The target is 2-amino-4-hydroxy-6-hydroxymethyldihydropteridine diphosphokinase from Eubacteriales.

Target sequence: MKAEEAYIALGSNIGNRFENIQNAIKAISMIENTTVIKLSKIYETDPVGYVEQDKFLNMVVKIKTGLDPWALLERLQNIEIMLKRERTIRWGPRTIDLDILTYDDLVLNHPKLTIPHPEMLKRAFVLIPLRDIDPNIKFNGIGIDDYIKNCSDRHTVVLYKAFI

Starting minibinder sequence: MSKKEKEKKLKEKIDMIKYLIKLAKIQIKKFIEDFKKNGSHSKKEIKEFIEFLIQIDEEIIKTLKED

Computed backbone of the complex, before any changes:
Amino acid sequence: MKAEEAYIALGSNIGNRFENIQNAIKAISMIENTTVIKLSKIYETDPVGYVEQDKFLNMVVKIKTGLDPWALLERLQNIEIMLKRERTIRWGPRTIDLDILTYDDLVLNHPKLTIPHPEMLKRAFVLIPLRDIDPNIKFNGIGIDDYIKNCSDRHTVVLYKAFI
Amino acid sequence: MSKKEKEKKLKEKIDMIKYLIKLAKIQIKKFIEDFKKNGSHSKKEIKEFIEFLIQIDEEIIKTLKED
Repeated sequence: MKAEEAYIALGSNIGNRFENIQNAIKAISMIENTTVIKLSKIYETDPVGYVEQDKFLNMVVKIKTGLDPWALLERLQNIEIMLKRERTIRWGPRTIDLDILTYDDLVLNHPKLTIPHPEMLKRAFVLIPLRDIDPNIKFNGIGIDDYIKNCSDRHTVVLYKAFI
Repeated sequence: MSKKEKEKKLKEKIDMIKYLIKLAKIQIKKFIEDFKKNGSHSKKEIKEFIEFLIQIDEEIIKTLKED
């Protein structure tokens, strides 16, 4: 069976954020032809200039999957919908955000799906947990530590839990 | 710490351990199902599976020692 490796970013800033992260990990682990390989630590980020009071919890998981990127995207979107708090959903913020960061060495530029994720290299709240599980990863020949050093949000990312 | 706070912390600890065990059980079932389906696992797949179980086990121990 041919399997591809992917990194998935998880974020939650509404409700019981930790429980939302836990439920998302479990749901990802139940995706068909998909196995969770490694979990990052969980981090809390201080939203700068926000009116909202709640901070984000962020983490990254590494998976192995037999799904193509579009099928994987669909499954992650279904999880986001399923984990919303309210059955009669209004146009409001999500309980959980699930983003494909990378999918093996694939470069995909499509309006509905861009891989690698276009904002990941600017976001310490993504890169710091990613470093937990792949400290030697490089983008454009540049190591992850160098990207983290240049993130404006790098000092707002604080360890929340070592592992879930 | 009040009695109520101690009971809440113990419940949270138990809930975390239950969650970790359930997550491990899901991965074990998938590993067995993949073996039944494919007849084998690669060395890389076996290593990753064992390392994931070790990661879960380490977190259970850490949760038990937490104070």

All structures and shifts in binding described here are computed, not measured.

## Trial 1: positions 44 and 52

K44R+F52V in the binder gives a large predicted loss against the starting design. Arginine keeps the salt bridge to target E5 but lies near the positive target K62. Also on helix 2, F52 rests on target V36, I37 and L39, a strand that valine scarcely reaches. Losing that hydrophobic cover is the likely cost, though charge repulsion may contribute.

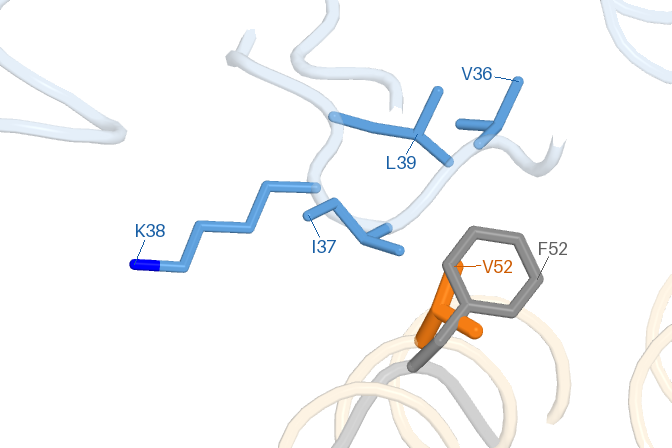
F52V, with the old side chain gray, the new one orange, and target V36, I37, K38 and L39 blue. In every panel, a dashed line is a polar contact in that particular model; a bond that most other predictions lack is treated as absent in the text.

## Trial 2: positions 16 and 38

With M16A+N38F, predicted affinity stays about level, and the starting design is retained. On helix 1, alanine gives up methionine's contacts with target F18 and I164, while phenylalanine settles against target M1, which asparagine only grazed. The two effects may cancel, or both may be small.

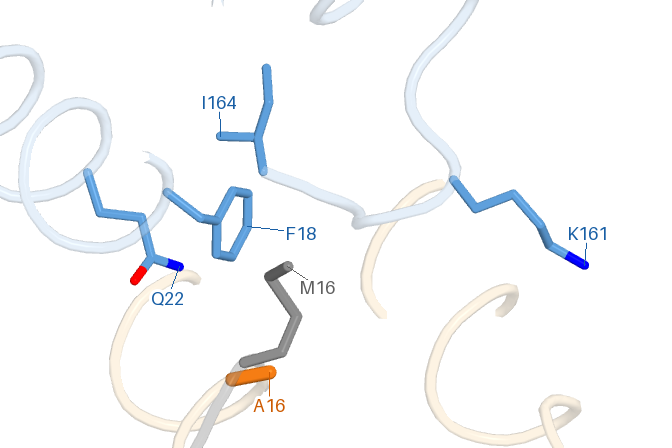
M16A beside target F18, Q22, K161 and I164.

## Trial 3: positions 48 and 63

E48D+T63V is favored by the calculation, and both changes are carried forward. Aspartate behaves much like the glutamate, touching target I37 and staying near the like charge of target E5. Late in helix 2, threonine had no lasting partner, whereas valine meets the ring of target F163. Binder E66 now touches that ring too, and binder E59 gains a hydrogen bond to the backbone of target I164. A closer fit around the target's C terminus is a plausible cause, but neither change is tested alone.

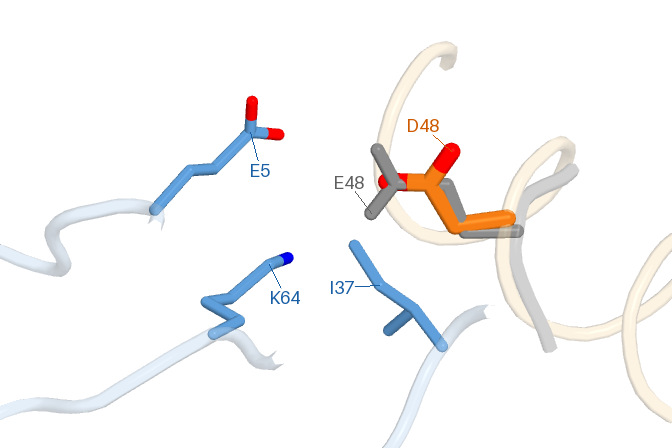
E48D with target E5, I37 and K64.

## Trial 4: positions 19, 26, 37 and 59

After Y19M+I26T+K37E+E59A, predicted affinity falls far below that of the best design so far. Methionine still touches target Q22 and reaches target F163, but loses tyrosine's hydrogen bond to the Q22 backbone. Binder I26 spans K26, S29 and M30 on a target helix, while the smaller, polar threonine retains only S29. Alanine drops the backbone bond to target I164, and binder position 37 has no stable contact either way. Several losses probably add up.

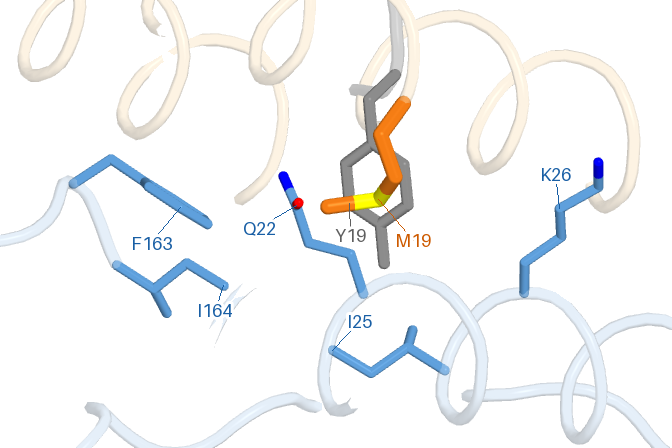
Y19M among target Q22, I25, K26, F163 and I164.

## Trial 5: positions 19, 45, 52 and 59

Y19F+E45D+F52Y+E59M is roughly neutral in the calculation and is not adopted. Phenylalanine trades the backbone bond to target Q22 for contact with target I25. Aspartate preserves a salt bridge to target K64, and tyrosine covers the same strand residues as F52. Methionine lies against target L39 and F163 but cannot keep glutamate's bond to target I164. Much of the packing survives, which fits the result, although opposing effects could be hidden.

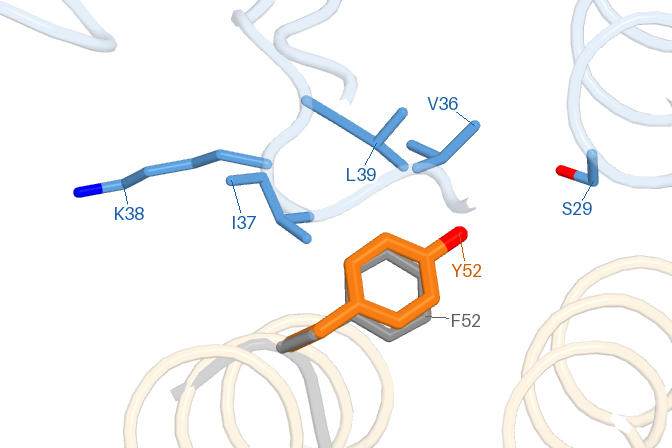
F52Y with target S29 and V36 through L39.

## Trial 6: positions 52 and 59

F52Y+E59F produces a large predicted loss. The binder can no longer be placed reliably, so there are no new contacts to read. One change adds a hydroxyl to the ring covering the target strand, and the other replaces the hydrogen-bonding partner of target I164 with a bulky ring. Either could unsettle the fit.

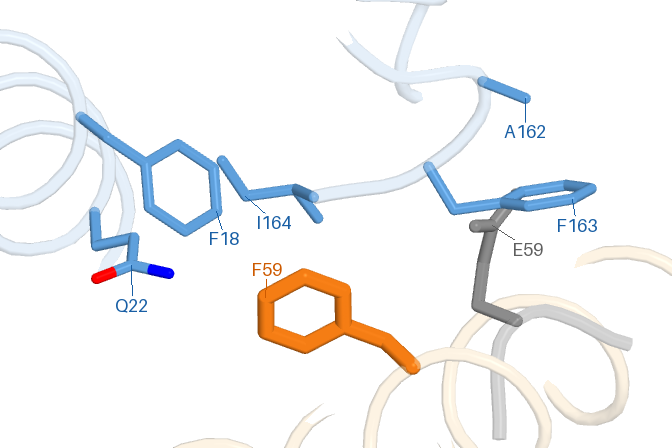
E59F near target F18, Q22, A162, F163 and I164.

## Trial 7: positions 27 and 37

Q27M+K37Y is strongly disfavored by the calculation, which finds no dependable arrangement of the complex. On helix 1, Q27 hydrogen bonds to the backbone of target V36, and methionine lacks the amide for that job. Since binder K37 had no steady partner, the glutamine is the likelier cause, though the pair does not prove it.

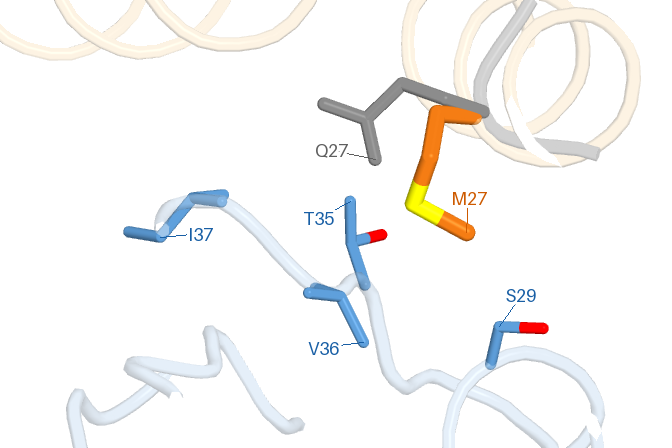
Q27M beside target S29, T35, V36 and I37.

## Trial 8: positions 19 and 50

Y19F+I50V lowers predicted affinity. Without its hydroxyl, the ring loses the bond to the backbone of target Q22, though it lies against target Q22, I25 and I164. Binder position 50 makes no lasting target contact as either residue, so any effect there is presumably indirect.

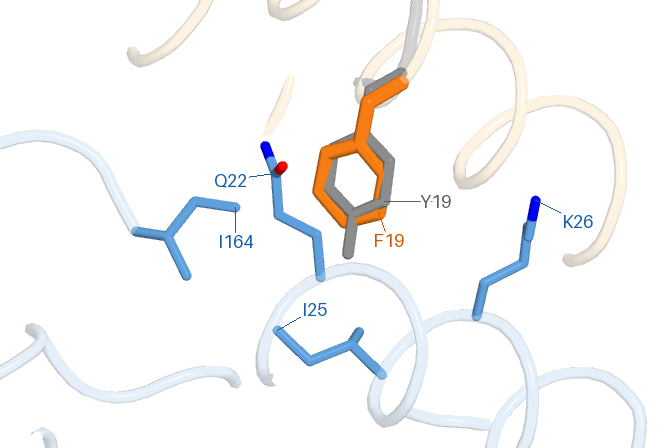
Y19F with target Q22, I25, K26 and I164.

## Trial 9: position 19

Y19F by itself gives a predicted loss, so the previous decline does not require I50V. The ring again touches target Q22 and I25 without bonding to the Q22 backbone. In this setting, the added nonpolar contact apparently does not repay the missing hydrogen bond.

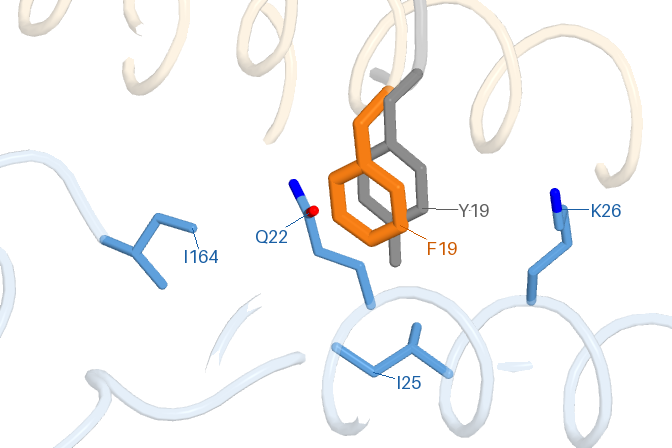
Y19F alongside target Q22, I25, K26 and I164.

## Trial 10: position 52

With F52Y alone, predicted affinity falls sharply, and the binder's placement becomes uncertain. Phenylalanine suits the nonpolar surface of target V36, I37 and L39, where a hydroxyl could be costly to bury. Yet tyrosine fits there in trial 5, so its cost seems to depend on the rest of the binder.

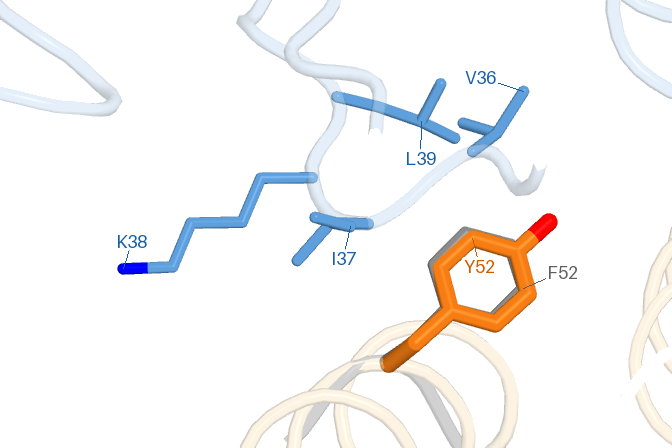
F52Y at target V36, I37, K38 and L39.

## Trial 11: positions 23 and 52

L23M+F52D brings a large predicted loss, with no trustworthy model of the complex. Aspartate puts a short, charged group where a ring covered the target's hydrophobic strand, which is probably expensive. Methionine may also disturb the fit that leucine had against target I25 and K26.

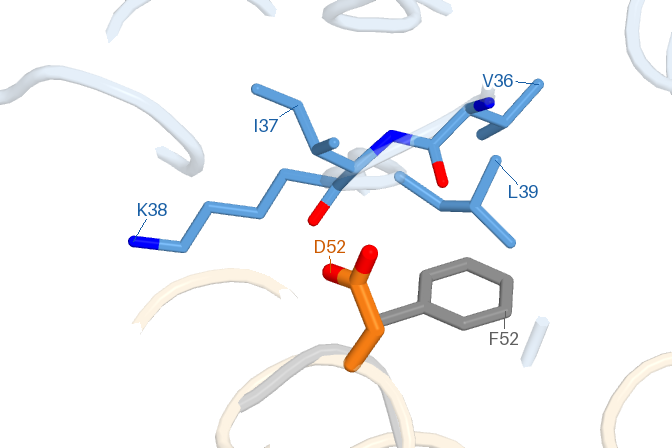
F52D, superimposed on the earlier design's pose, with target V36 through L39.

## Trial 12: position 59

E59D leaves predicted affinity essentially unchanged, and glutamate stays. The shorter acid still touches target F163 but loses both the packing and the backbone bond at target I164. That bond therefore looks dispensable, at least while an acid occupies this position.

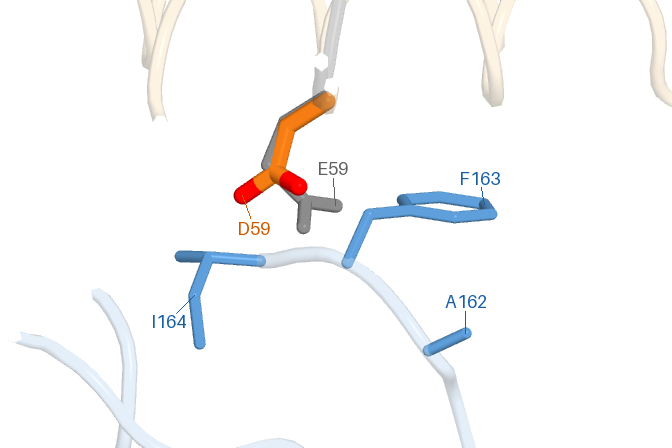
E59D beside target A162, F163 and I164.

## Trial 13: positions 52 and 55

F52H+Q55V is heavily disfavored by the calculation, and no reliable binding geometry emerges. Histidine offers the target strand a smaller, more polar ring. Valine cannot reproduce glutamine's hydrogen bond to the backbone of target L39. These binder positions lie a helical turn apart, so the pair may loosen neighboring holds on the same strand.

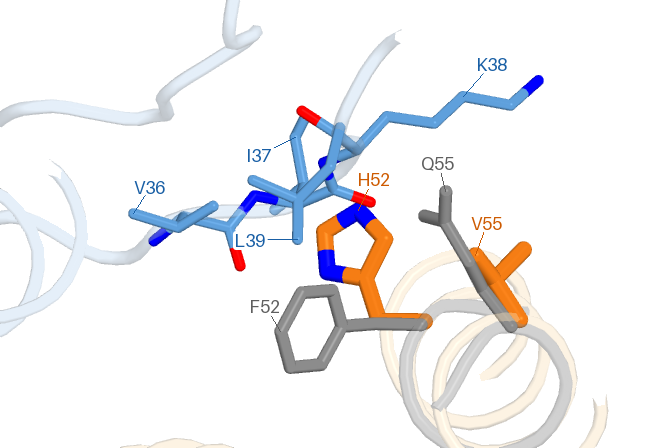
F52H+Q55V, overlaid on the earlier design's pose, with target V36 through L39.

## Trial 14: position 16

M16N raises predicted affinity and joins the best design so far. Methionine was lying against target F18 and F163, and asparagine exchanges those contacts for a hydrogen bond to target Q22. As this is the only change, the gain belongs to it. A compact polar group seems to suit this spot better than a hydrophobic one, despite the aromatic neighbors.

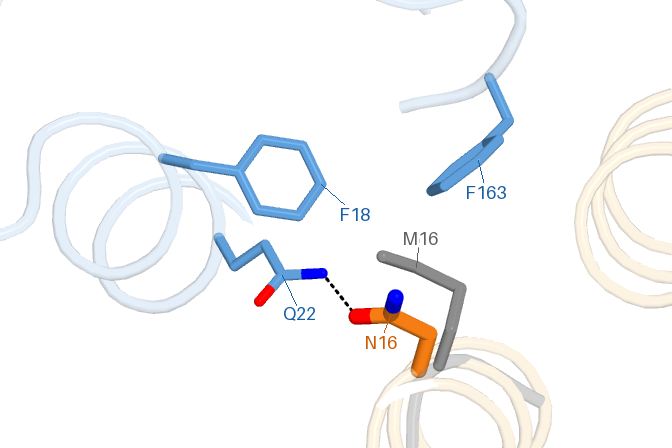
M16N with target F18, Q22 and F163.

## Trial 15: positions 16, 52, 63 and 66

For N16Q+F52Y+V63T+E66D, the result is a predicted loss. Glutamine maintains the bond to target Q22, but tyrosine loses target I37, and binder positions 63 and 66 both release target F163. Binder E59 also loses its bond to target I164, and binder Q27 its packing against target T35 and V36. Thinner contact at both the strand and the C terminus could explain the decline.

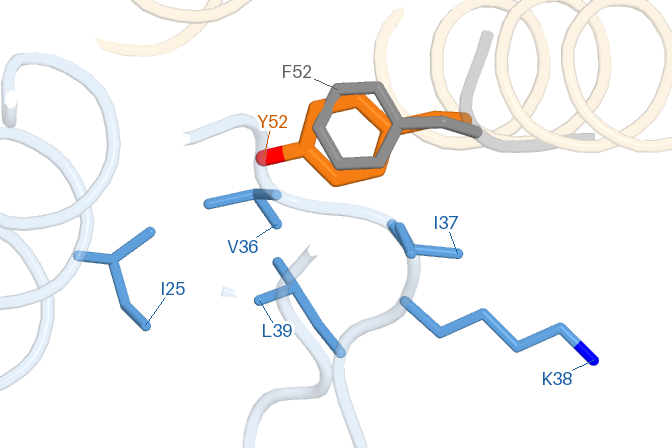
F52Y with target I25 and V36 through L39.

## Trial 16: positions 16 and 27

N16H+Q27F sends predicted affinity steeply down. Histidine keeps the bond to target Q22, touches target F18 and I164, and bonds to the I164 backbone. Phenylalanine lies against target S29 and V36 but forfeits the V36 backbone bond, and nearby binder K30 loses its bond to target S29. As in trial 7, replacing Q27 is a reasonable suspect, though a larger residue at binder position 16 could also cost something.

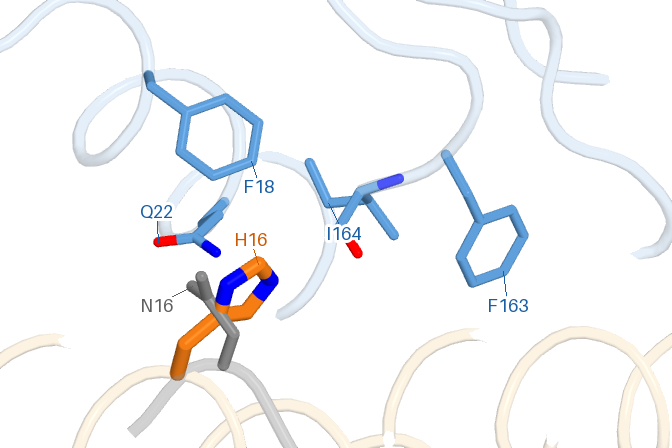
N16H among target F18, Q22, F163 and I164.

## Trial 17: positions 19, 22, 45 and 52

Y19F+K22D+E45D+F52Y yields a predicted gain, and all four changes are kept. Binder K22 only brushed the like-charged target K26, whereas aspartate lies against it and forms a salt bridge. Binder D45 keeps the bridge to target K64, binder Y52 covers target V36, I37 and L39, and binder F19 again swaps its hydrogen bond for contact with target I25.

The new charge pair is an attractive explanation, but no trial isolates it. Y19F and F52Y are each disfavored alone, and the contacts do not explain why they are tolerated here.

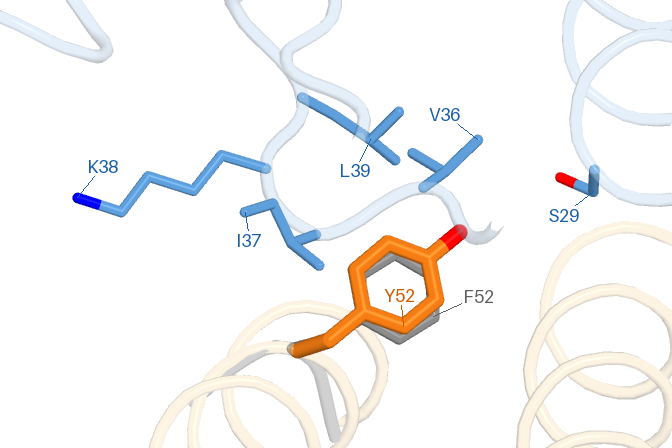
F52Y beside target S29, V36, I37, K38 and L39.

## Trial 18: position 16

N16W causes a large predicted loss. Tryptophan contacts target F18, Q22 and F163 but gives up the hydrogen bond to Q22. On the other helix, binder E59 and K62 lose their backbone bonds to target I164 and A162, respectively. The bulky ring may disturb the target's C terminus, costing more than its packing returns.

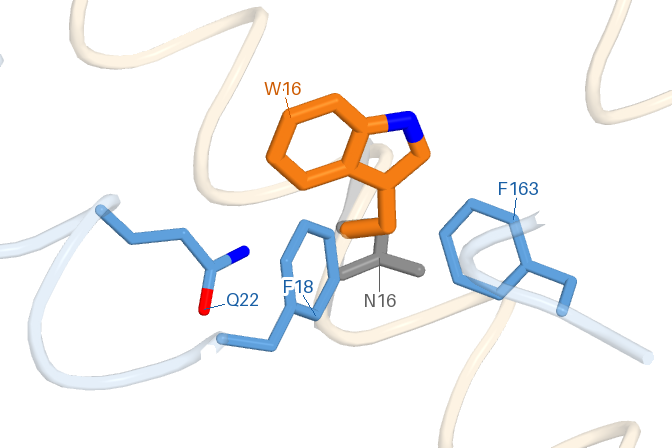
N16W with target F18, Q22 and F163.

## What this target wants

The best design overall comes from trial 17 and carries M16N+Y19F+K22D+E45D+E48D+F52Y+T63V. Its predicted affinity is far above that of the start, and its interface is modelled with confidence.

Final sequence: MSKKEKEKKLKEKIDNIKFLIDLAKIQIKKFIEDFKKNGSHSKKDIKDFIEYLIQIDEEIIKVLKED

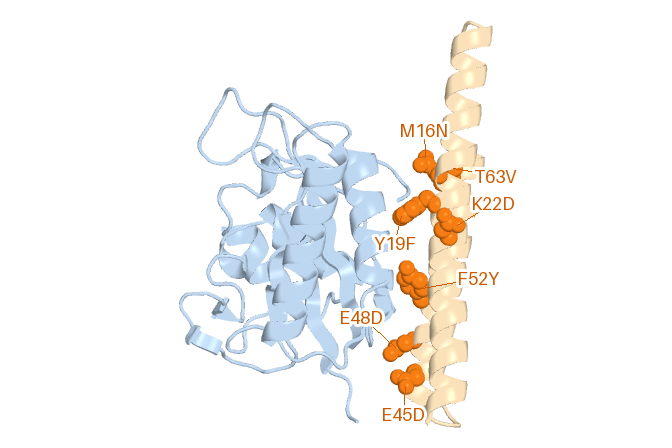
The final complex, with the target pale blue, the binder pale orange, and side chains that differ from the start as orange spheres.

Along the target strand, the predictions favor a large aromatic at binder position 52 over target V36, I37 and L39. Phenylalanine is the safer choice, since tyrosine is tolerated only in some combinations. Binder Q27 and Q55 supply amides that bond to this strand's backbone. Every variant replacing either glutamine, or putting valine, aspartate or histidine at 52, shows a large predicted loss, though always alongside another change.

Along the target helix, the predictions favor a small hydrogen-bonding residue, asparagine, at binder position 16, and argue against tryptophan there. Binder position 19 takes an aromatic ring, with tyrosine preferred in the only direct comparison. The best design also keeps hydrophobic L23 and I26 against that helix, with K30 bonding to the backbone of target S29, I31 and T34, although none is tested alone.

Around these contacts, the favored combinations place valine at binder position 63 against target F163, acids at 22 and 45 opposite target K26 and K64, and lysine at 44 opposite target E5. Extra packing bought at the price of the hydrogen bonds from binder N16 or Q27 is a trade the predictions disfavor.